Mutating a nanobody against a bacterial ABM domain-containing protein

The target is a bacterial ABM domain-containing protein: MAVCTIFDMPGVSQAQYEAVCRDLNHGKLLTSLSDWPGGGILSHTSGPTPTGWRVIDVWESEEDFRRFGEMLGPLMQKHGFPNIQPQVFPVHNLVNRGVGQTR

The starting nanobody, numbered sequentially along its chain, is: QVQLVESGGGLVQAGGSLRLSCAASGSDISNRVAGWYRQAPGKQRELVAAIISKDNTVYADSVKGRFTLSRDNAKNTVYLQMNSLKPEDTAVYYCNVIFLFDYWGQGTQVTVSS

Backbone model:
């Protein structure tokens, strides 16, 4: 069952976010879904908020998210992230702009 | 249910070497995120090194080039080889393995004398 995950990260900067991304991808930022280690990610959105940084992801399963979270934990600690508990909820409807539907 | 036993700490002169071991029991750690953290008195625990995936090991900037993290899956054990030790490396070193939640060892003291 697909899940949506939300990280609301007060005090976190774009530089901290990108440092974690580079550690996940051998020095490179994450620019394609295939760049995520372990797979299972369907959508990734990140950006600044008034108080910090927010990441909203959709995963094929909660298990895929948990396996990724295991990798993420040490990196968030390394780069000075606050102790954050993500929100996790099941996906009822996911609609994205389709490319291959009309060629 | 998972127990982690650290060993290999001790007193060493600056420039010396130590090898820390973390033997896991109760669960297979071969595909898990595992590594070492350290905490000096009055300071927060900080990451030293972690294997985050098969081909990806990350290190704190302060230990890069001096410390090497490795895993022996047959022995269910994680090792930290610490070379060129400095007084600043003095801390309690904790093994950590991540399943659903963090599991920690009891800590092993490393003291580096000048």
């Amino acid at each position: 069952m697909a899940v949506c995950t939300i990280f609301d990260m007060p005090g976190v900067s774009q530089a901290q976010y990108e440092a974690v991304c580079r550690d996940l991808n051998h020095g490179k930022l994450l620019t394609s879904l295939s760049d995520w280690p372990g797979g299972g990610i369907l959508s990734h959105t990140s950006g600044p908020t008034p108080t910090g940084w927010r990441v909203i992801d959709v995963w094929e399963s909660e298990e895929d998210f948990r396996r990724f979270g295991e990798m993420l934990g040490p990196l968030m600690q390394k780069h000075g992230f606050p102790n954050i508990q993500p929100q996790v909820f099941p996906v009822h409807n996911l609609v994205n702009r389709g490319v291959g539907q009309t060629r | 249910q998972v127990q982690l036993v650290e060993s290999g700490g001790g007193l060493v002169q600056a420039g010396g070497s130590l090898r820390l071991s973390c033997a896991a029991s109760g669960s297979d750690i071969s595909n898990r995120v595992a590594g070492w953290y350290r905490q000096a008195p009055g300071k927060q625990r900080e990451l030293v090194a972690a294997i985050i995936s098969k081909d990806n090991t990350v290190y704190a900037d302060s230990v890069k080039g001096r410390f090497t993290l490795s895993r022996d899956n047959a022995k269910n054990t994680v090792y930290l080889q610490m070379n060129s030790l400095k007084p600043e490396d003095t801390a309690v070193y904790y093994c950590n393995v991540i399943f659903l939640f963090d599991y920690w060892g009891q800590g092993t003291q490393v003291t580096v004398s000048s």

All structures and outcomes here are computed predictions, plausible but never checked by experiment.

Design 1. We begin with R32N, in the nanobody's CDR1, and it ranks worse than the starting design, our first baseline. Arg32 forms a salt bridge with Glu70, on a helix of the target. Asparagine is shorter and uncharged, and it finds no lasting partner. The lost charge pair probably accounts for the drop, so we keep the starting sequence.

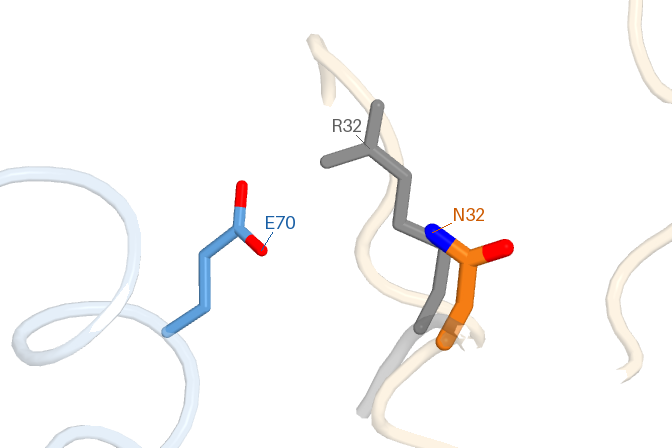
R32N beside target Glu70, with the old side chain in gray, the new one in orange and target residues in blue. Dashes in these pictures mark polar contacts in a single prediction; the discussion ignores those that don't recur across predictions.

Design 2. Next door in CDR1, V33L is predicted to weaken binding severely. Val33 rests against the target's Glu70, Met71 and Pro74. With leucine there, the nanobody can no longer be placed on the target with confidence. Leucine is just as nonpolar but reaches farther, which suggests that this spot has little room to spare.

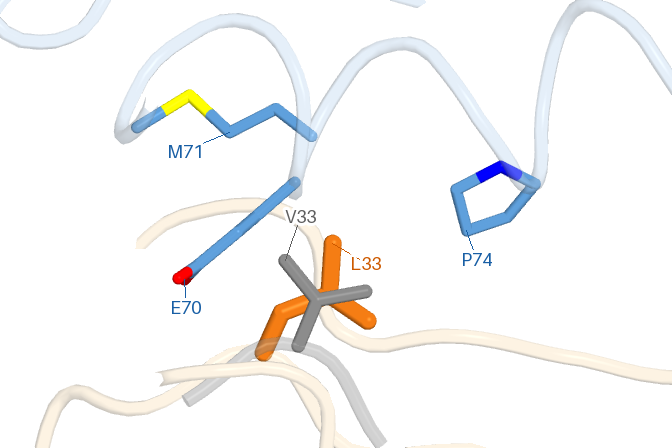
V33L with target Glu70, Met71 and Pro74.

Design 3. Y59D, in CDR2, is expected to hurt. Tyr59 uses its backbone to hydrogen-bond with the target's Lys78, and aspartate makes the same bond. The contacts therefore don't explain the loss, and the baseline stays as it is.

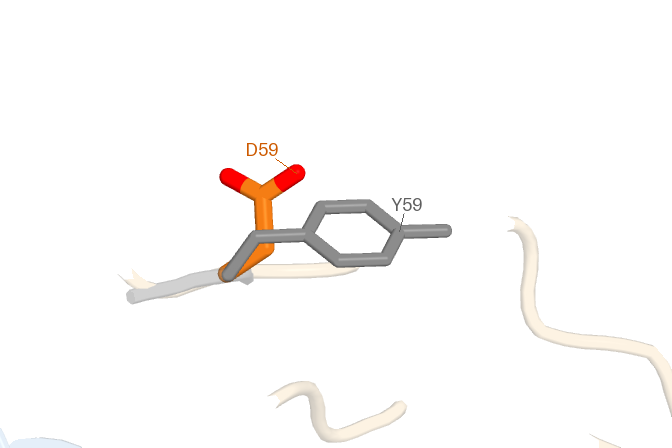
The Y59D site, with no target residue near enough to be drawn.

Design 4. Now we move to CDR3, where I98R is predicted to stabilize the complex. Ile98 lies against the target's Glu70 and Pro74. Arginine keeps both contacts, adds Gly73 and hydrogen-bonds to the backbone of Glu70. Its long stem can lie along the helix while its tip donates a hydrogen bond, a likely source of the gain. Elsewhere, the nanobody's Arg32 now comes close to the target's Arg67, two like charges. We carry I98R into the baseline.

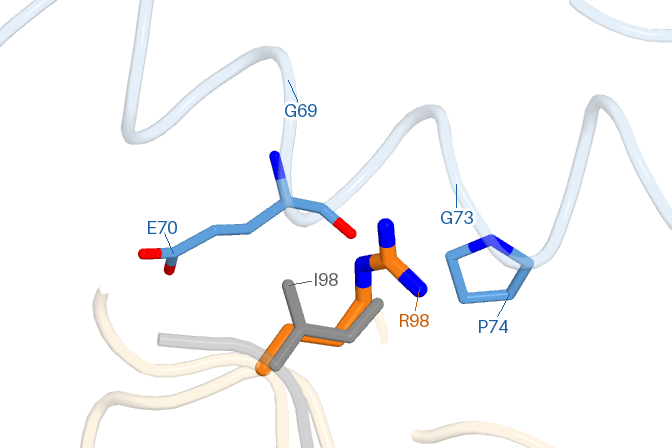
I98R with target Gly69, Glu70, Gly73 and Pro74.

Design 5. Back in CDR1, R32D ranks better than the new baseline. Here Arg32 has both a salt bridge to the target's Glu70 and an unfavorable neighbor in the target's Arg67. Aspartate gives up both and has no steady contact of its own. The interface also shifts: the nanobody's Val33, Leu47 and Ala50 come off target Pro74, while its Phe99 settles against Gly73 and Pro74 and makes a backbone hydrogen bond to Glu70. Why might the salt bridge be dispensable now, when losing it appeared costly in design 1? That earlier baseline had no repulsion from Arg67 to relieve, and this time CDR3 gains contacts that may compensate. R32D joins I98R in the baseline.

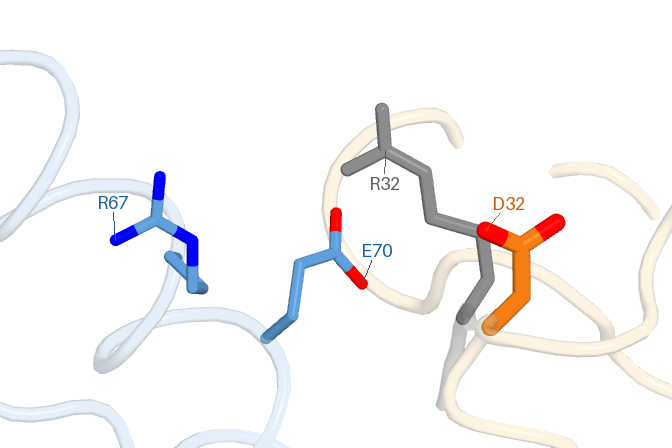
R32D with target Arg67 and Glu70.

Design 6. With N56G, in CDR2, the complex is predicted to be greatly destabilized. Asn56 hydrogen-bonds to the backbone of the target's Asp23 and leans on His26 in the nearby loop. Glycine has no side chain for either job, and the resulting pose is unreliable. The asparagine probably anchors this edge of the interface, though glycine may also make CDR2 too flexible.

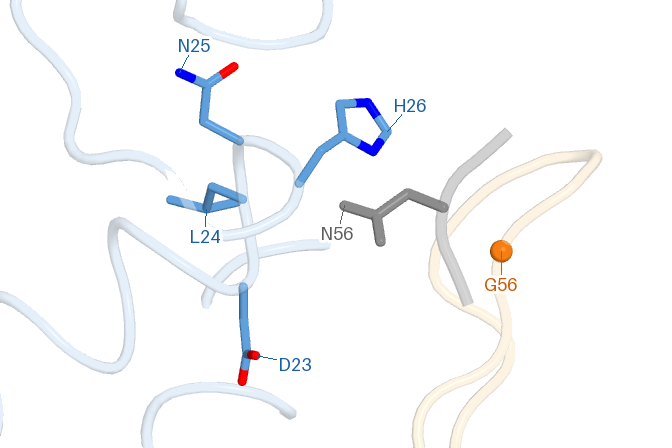
N56G with target Asp23, Leu24, Asn25 and His26.

Design 7. The CDR3 mutation F101I ranks about level with the baseline. Phe101 only grazes the target's Glu70, and so does isoleucine. With so little contact, trading a ring for a branched side chain seems to matter little. We keep the phenylalanine.

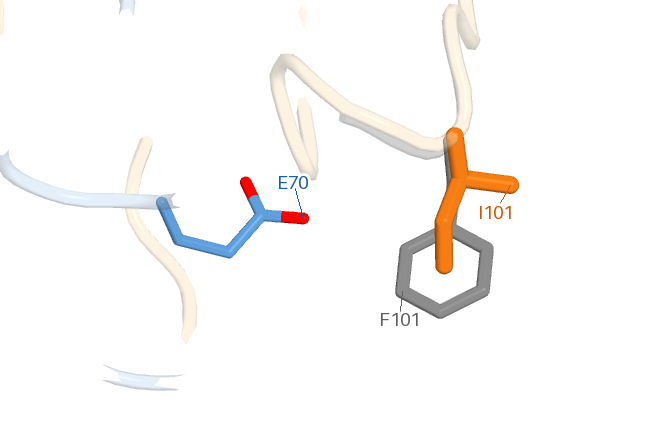
F101I beside target Glu70.

Design 8. I52H, in CDR2, ranks far worse. Ile52 sits on the target's Met71 and Leu75, a hydrophobic patch on the helix, whereas the histidine variant has no well-defined position on the target. A flat, polar ring is probably a poor match for these two greasy side chains, which offer little to satisfy its nitrogens.

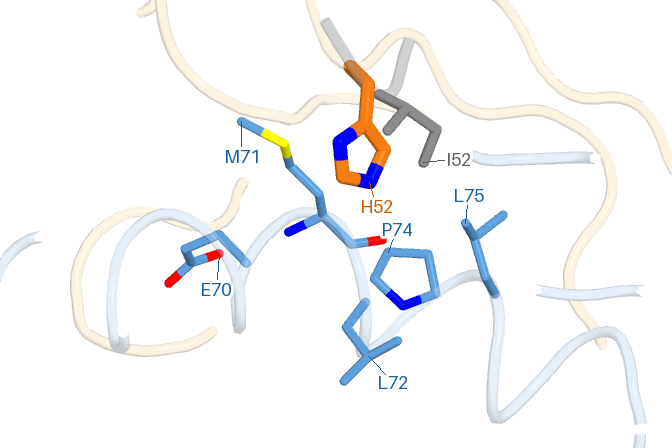
I52H laid onto the baseline's pose, with target Glu70, Met71, Leu72, Pro74 and Leu75.

Design 9. Two mutations come together, I52S in CDR2 and R98Y in CDR3, and the pair is expected to hurt badly. In the baseline, Ile52 covers the target's Met71 and Leu75, while Arg98 by now only brushes Glu70. The double mutant gives no trustworthy pose. Small, polar serine would leave the hydrophobic patch poorly covered, which makes it the likelier cause, but this design alone cannot separate the two mutations.

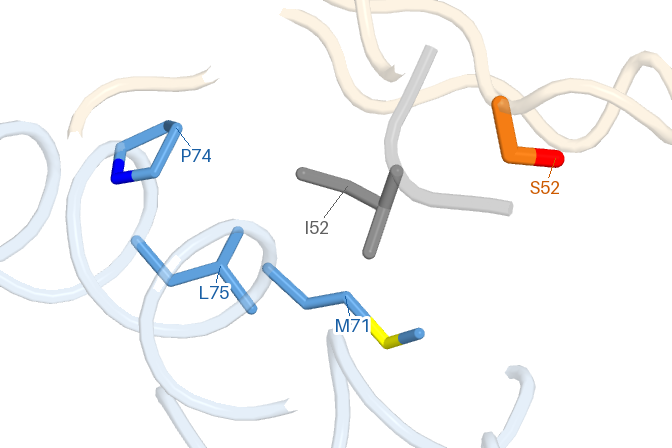
I52S laid onto the baseline's pose, with target Met71, Pro74 and Leu75.

Design 10. Y59G is predicted to weaken binding. The backbone hydrogen bond from this CDR2 position to the target's Lys78 survives, as it does with aspartate, so again the contacts offer no explanation. The tyrosine ring may help support the nanobody's own structure, but that is a guess.

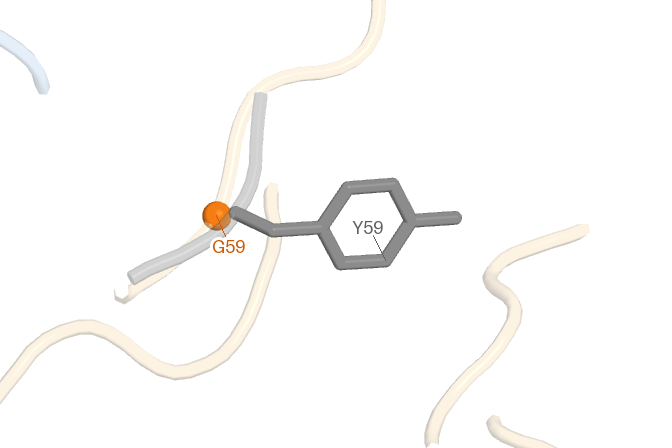
The Y59G site, where no target residue lies close enough to be shown.

Design 11. We see V33L again, this time alongside R32D and I98R, and it ranks far below the baseline. Val33 now touches only the target's Glu70 and Met71, having left Pro74. Even so, leucine once more leaves the pose uncertain. The shift in the interface has apparently not made room for a longer side chain in this part of CDR1.

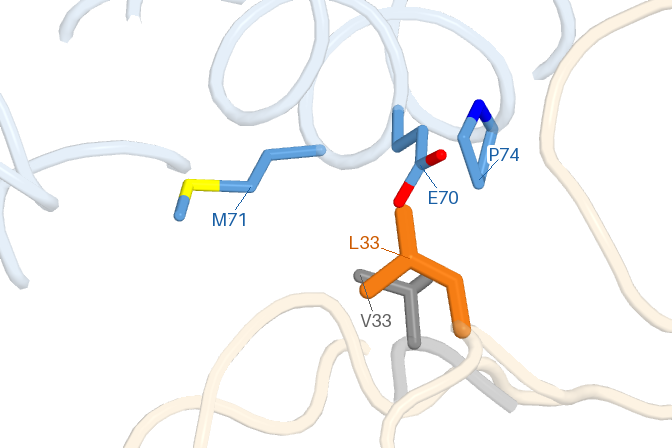
V33L in the current baseline, with target Glu70, Met71 and Pro74.

Design 12. For V58E, in CDR2, the prediction is much weaker binding. Val58 nestles against the target's Asp23 and Leu75, and with glutamate no convincing arrangement of the complex emerges. The mutation would put a negative charge beside an aspartate and against a hydrophobic leucine. Either mismatch could be responsible, and the valine stays.

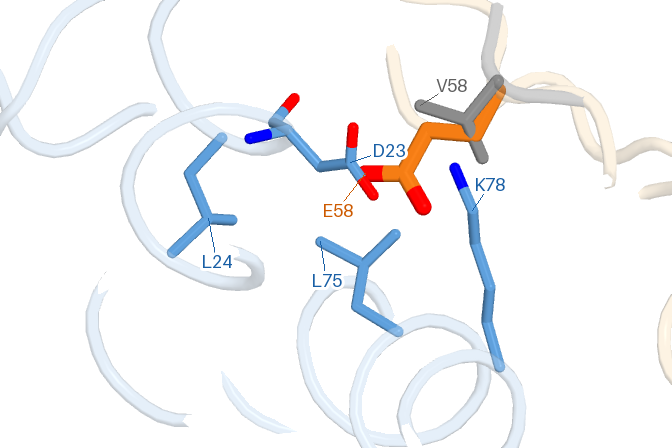
V58E laid onto the baseline's pose, with target Asp23, Leu24, Leu75 and Lys78.

Design 13. V33H is expected to hurt a great deal. Where Val33 fits against the target's Glu70 and Met71, histidine loses Met71 and hardly reaches Glu70. So a larger side chain ends up making less contact, presumably because the ring cannot enter the space that valine occupies.

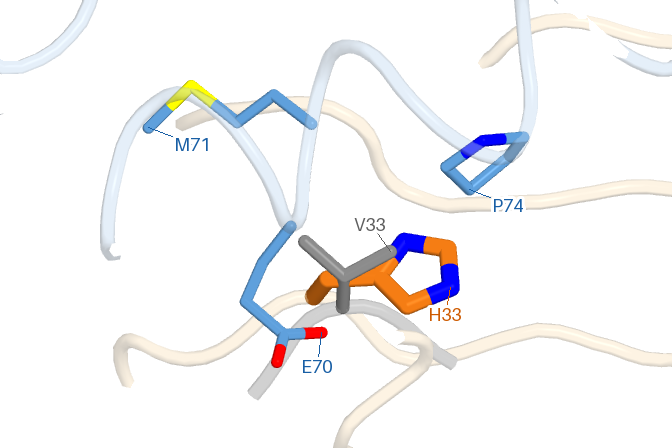
V33H with target Glu70, Met71 and Pro74.

Design 14. At the same position, V33M is predicted to destabilize the complex sharply. Methionine keeps the contact with the target's Glu70 but trades Met71 for Pro74. The framework feels the change too: the nanobody's Tyr37 gains a hydrogen bond to target Gln77, while its Arg45 loses a backbone hydrogen bond to that residue. Leucine, histidine and methionine differ in shape and polarity, yet all are bigger than valine, so size is the most likely common problem.

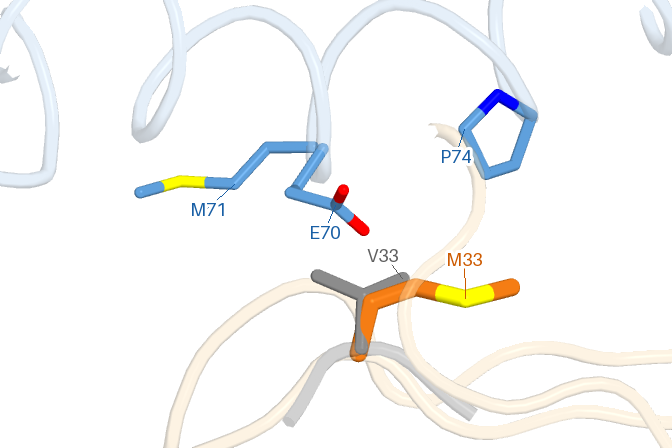
V33M with target Glu70, Met71 and Pro74.

Design 15. R98Y on its own leaves predicted binding essentially unchanged. Both arginine and tyrosine make only glancing contact with the target's Glu70. The close contacts that Arg98 makes in design 4 have faded since R32D, which may be why this CDR3 position now tolerates the swap. The result also points to I52S as the main source of the loss in design 9. Arg98 remains in the baseline.

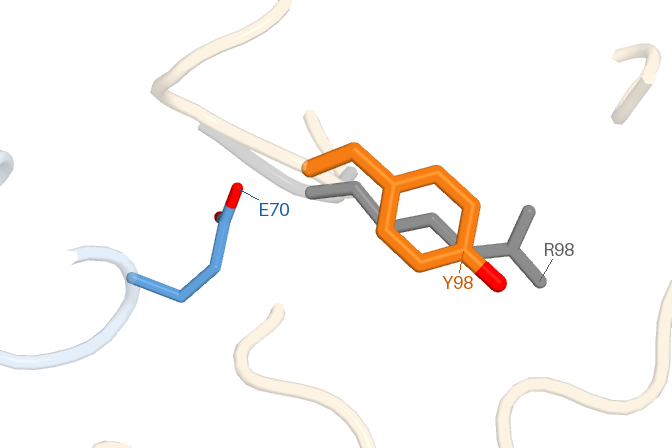
R98Y beside target Glu70.

Design 16. Y59N ranks worse than the baseline. Asparagine, like aspartate and glycine, preserves the backbone hydrogen bond to the target's Lys78. All three replacements are smaller and lack an aromatic ring, so the tyrosine seems to contribute something that its contact with the target doesn't reveal.

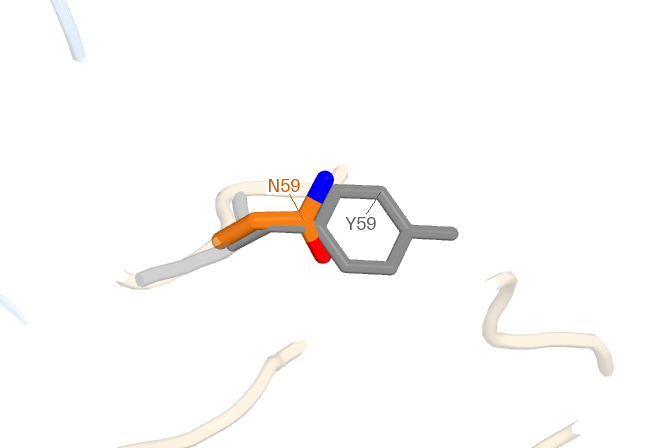
The Y59N site, with no target residue close enough to appear.

Design 17. Here we combine I52L in CDR2 with F99W in CDR3, and together they are predicted to strengthen binding. Leu52 covers the target's Met71 and Leu75 just as isoleucine does, keeping the aliphatic character that histidine and serine lack. Trp99 retains phenylalanine's backbone hydrogen bond to target Glu70 and its contacts with Gly73, Pro74 and Gln77. Glycine leaves an open stretch of helix that may suit the broader ring. The new contact comes from a neighbor, the nanobody's Leu100, which now reaches target Arg66. Neither mutation is tested alone, so the credit belongs to the pair, and both are carried forward.

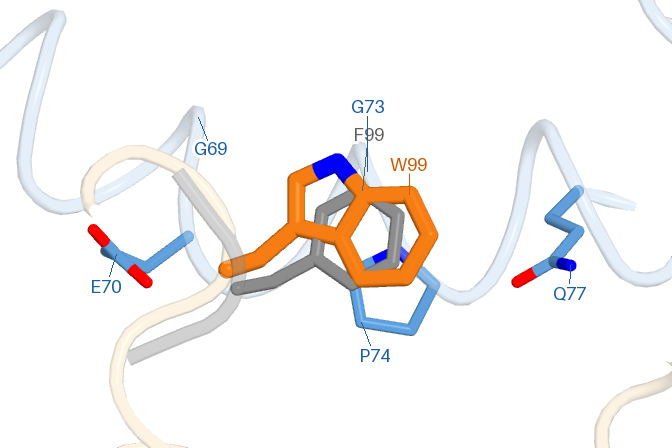
F99W with target Gly69, Glu70, Gly73, Pro74 and Gln77.

That makes design 17 the best overall. It carries R32D, I52L, I98R and F99W, ranks far better than the starting nanobody, and has a confidently predicted interface.

Its sequence is: QVQLVESGGGLVQAGGSLRLSCAASGSDISNDVAGWYRQAPGKQRELVAAILSKDNTVYADSVKGRFTLSRDNAKNTVYLQMNSLKPEDTAVYYCNVRWLFDYWGQGTQVTVSS

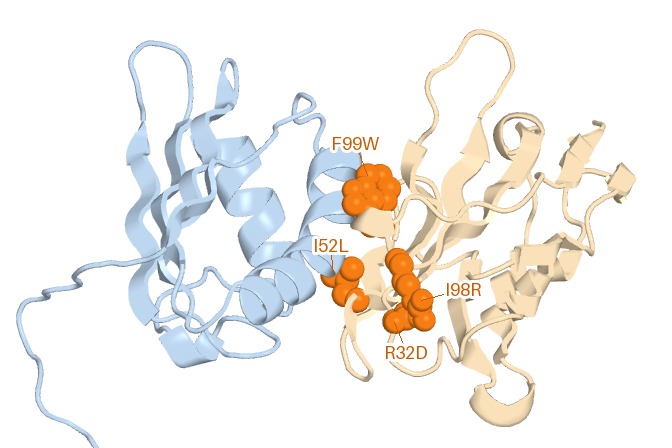
The final complex, with the target in pale blue, the nanobody in pale orange and the side chains that differ from the start as orange spheres.

So what does this target want from a binder? The predictions favor close, mostly nonpolar coverage of the helical surface from its Arg66 to its Lys78. That means a compact valine at nanobody position 33 against target Glu70 and Met71, leucine or isoleucine at 52 over Met71 and Leu75, and valine at 58 against Asp23 and Leu75. In CDR3, the best design lays an aromatic ring at 99 across target Gly73, Pro74 and Gln77, and a leucine at 100 along Arg66, Gly69 and Glu70. Both hydrogen-bond to Glu70 through their backbones.

Around that core, the predictions favor keeping the nanobody's Asn56 for its hold on target Asp23 and His26, and its Tyr59, for reasons that remain unclear. The framework also takes part, with Tyr37 and Arg45 meeting target Gln77 and Leu47 meeting Lys78, though these positions are never mutated. Once Arg98 is in place, aspartate is favored over arginine at 32, and in that setting positions 98 and 101 each tolerate the swap tried.

What the predictions disfavor is extra bulk at nanobody position 33, polar side chains at 52, a negative charge at 58, and removing the side chain at 56 or the ring at 59.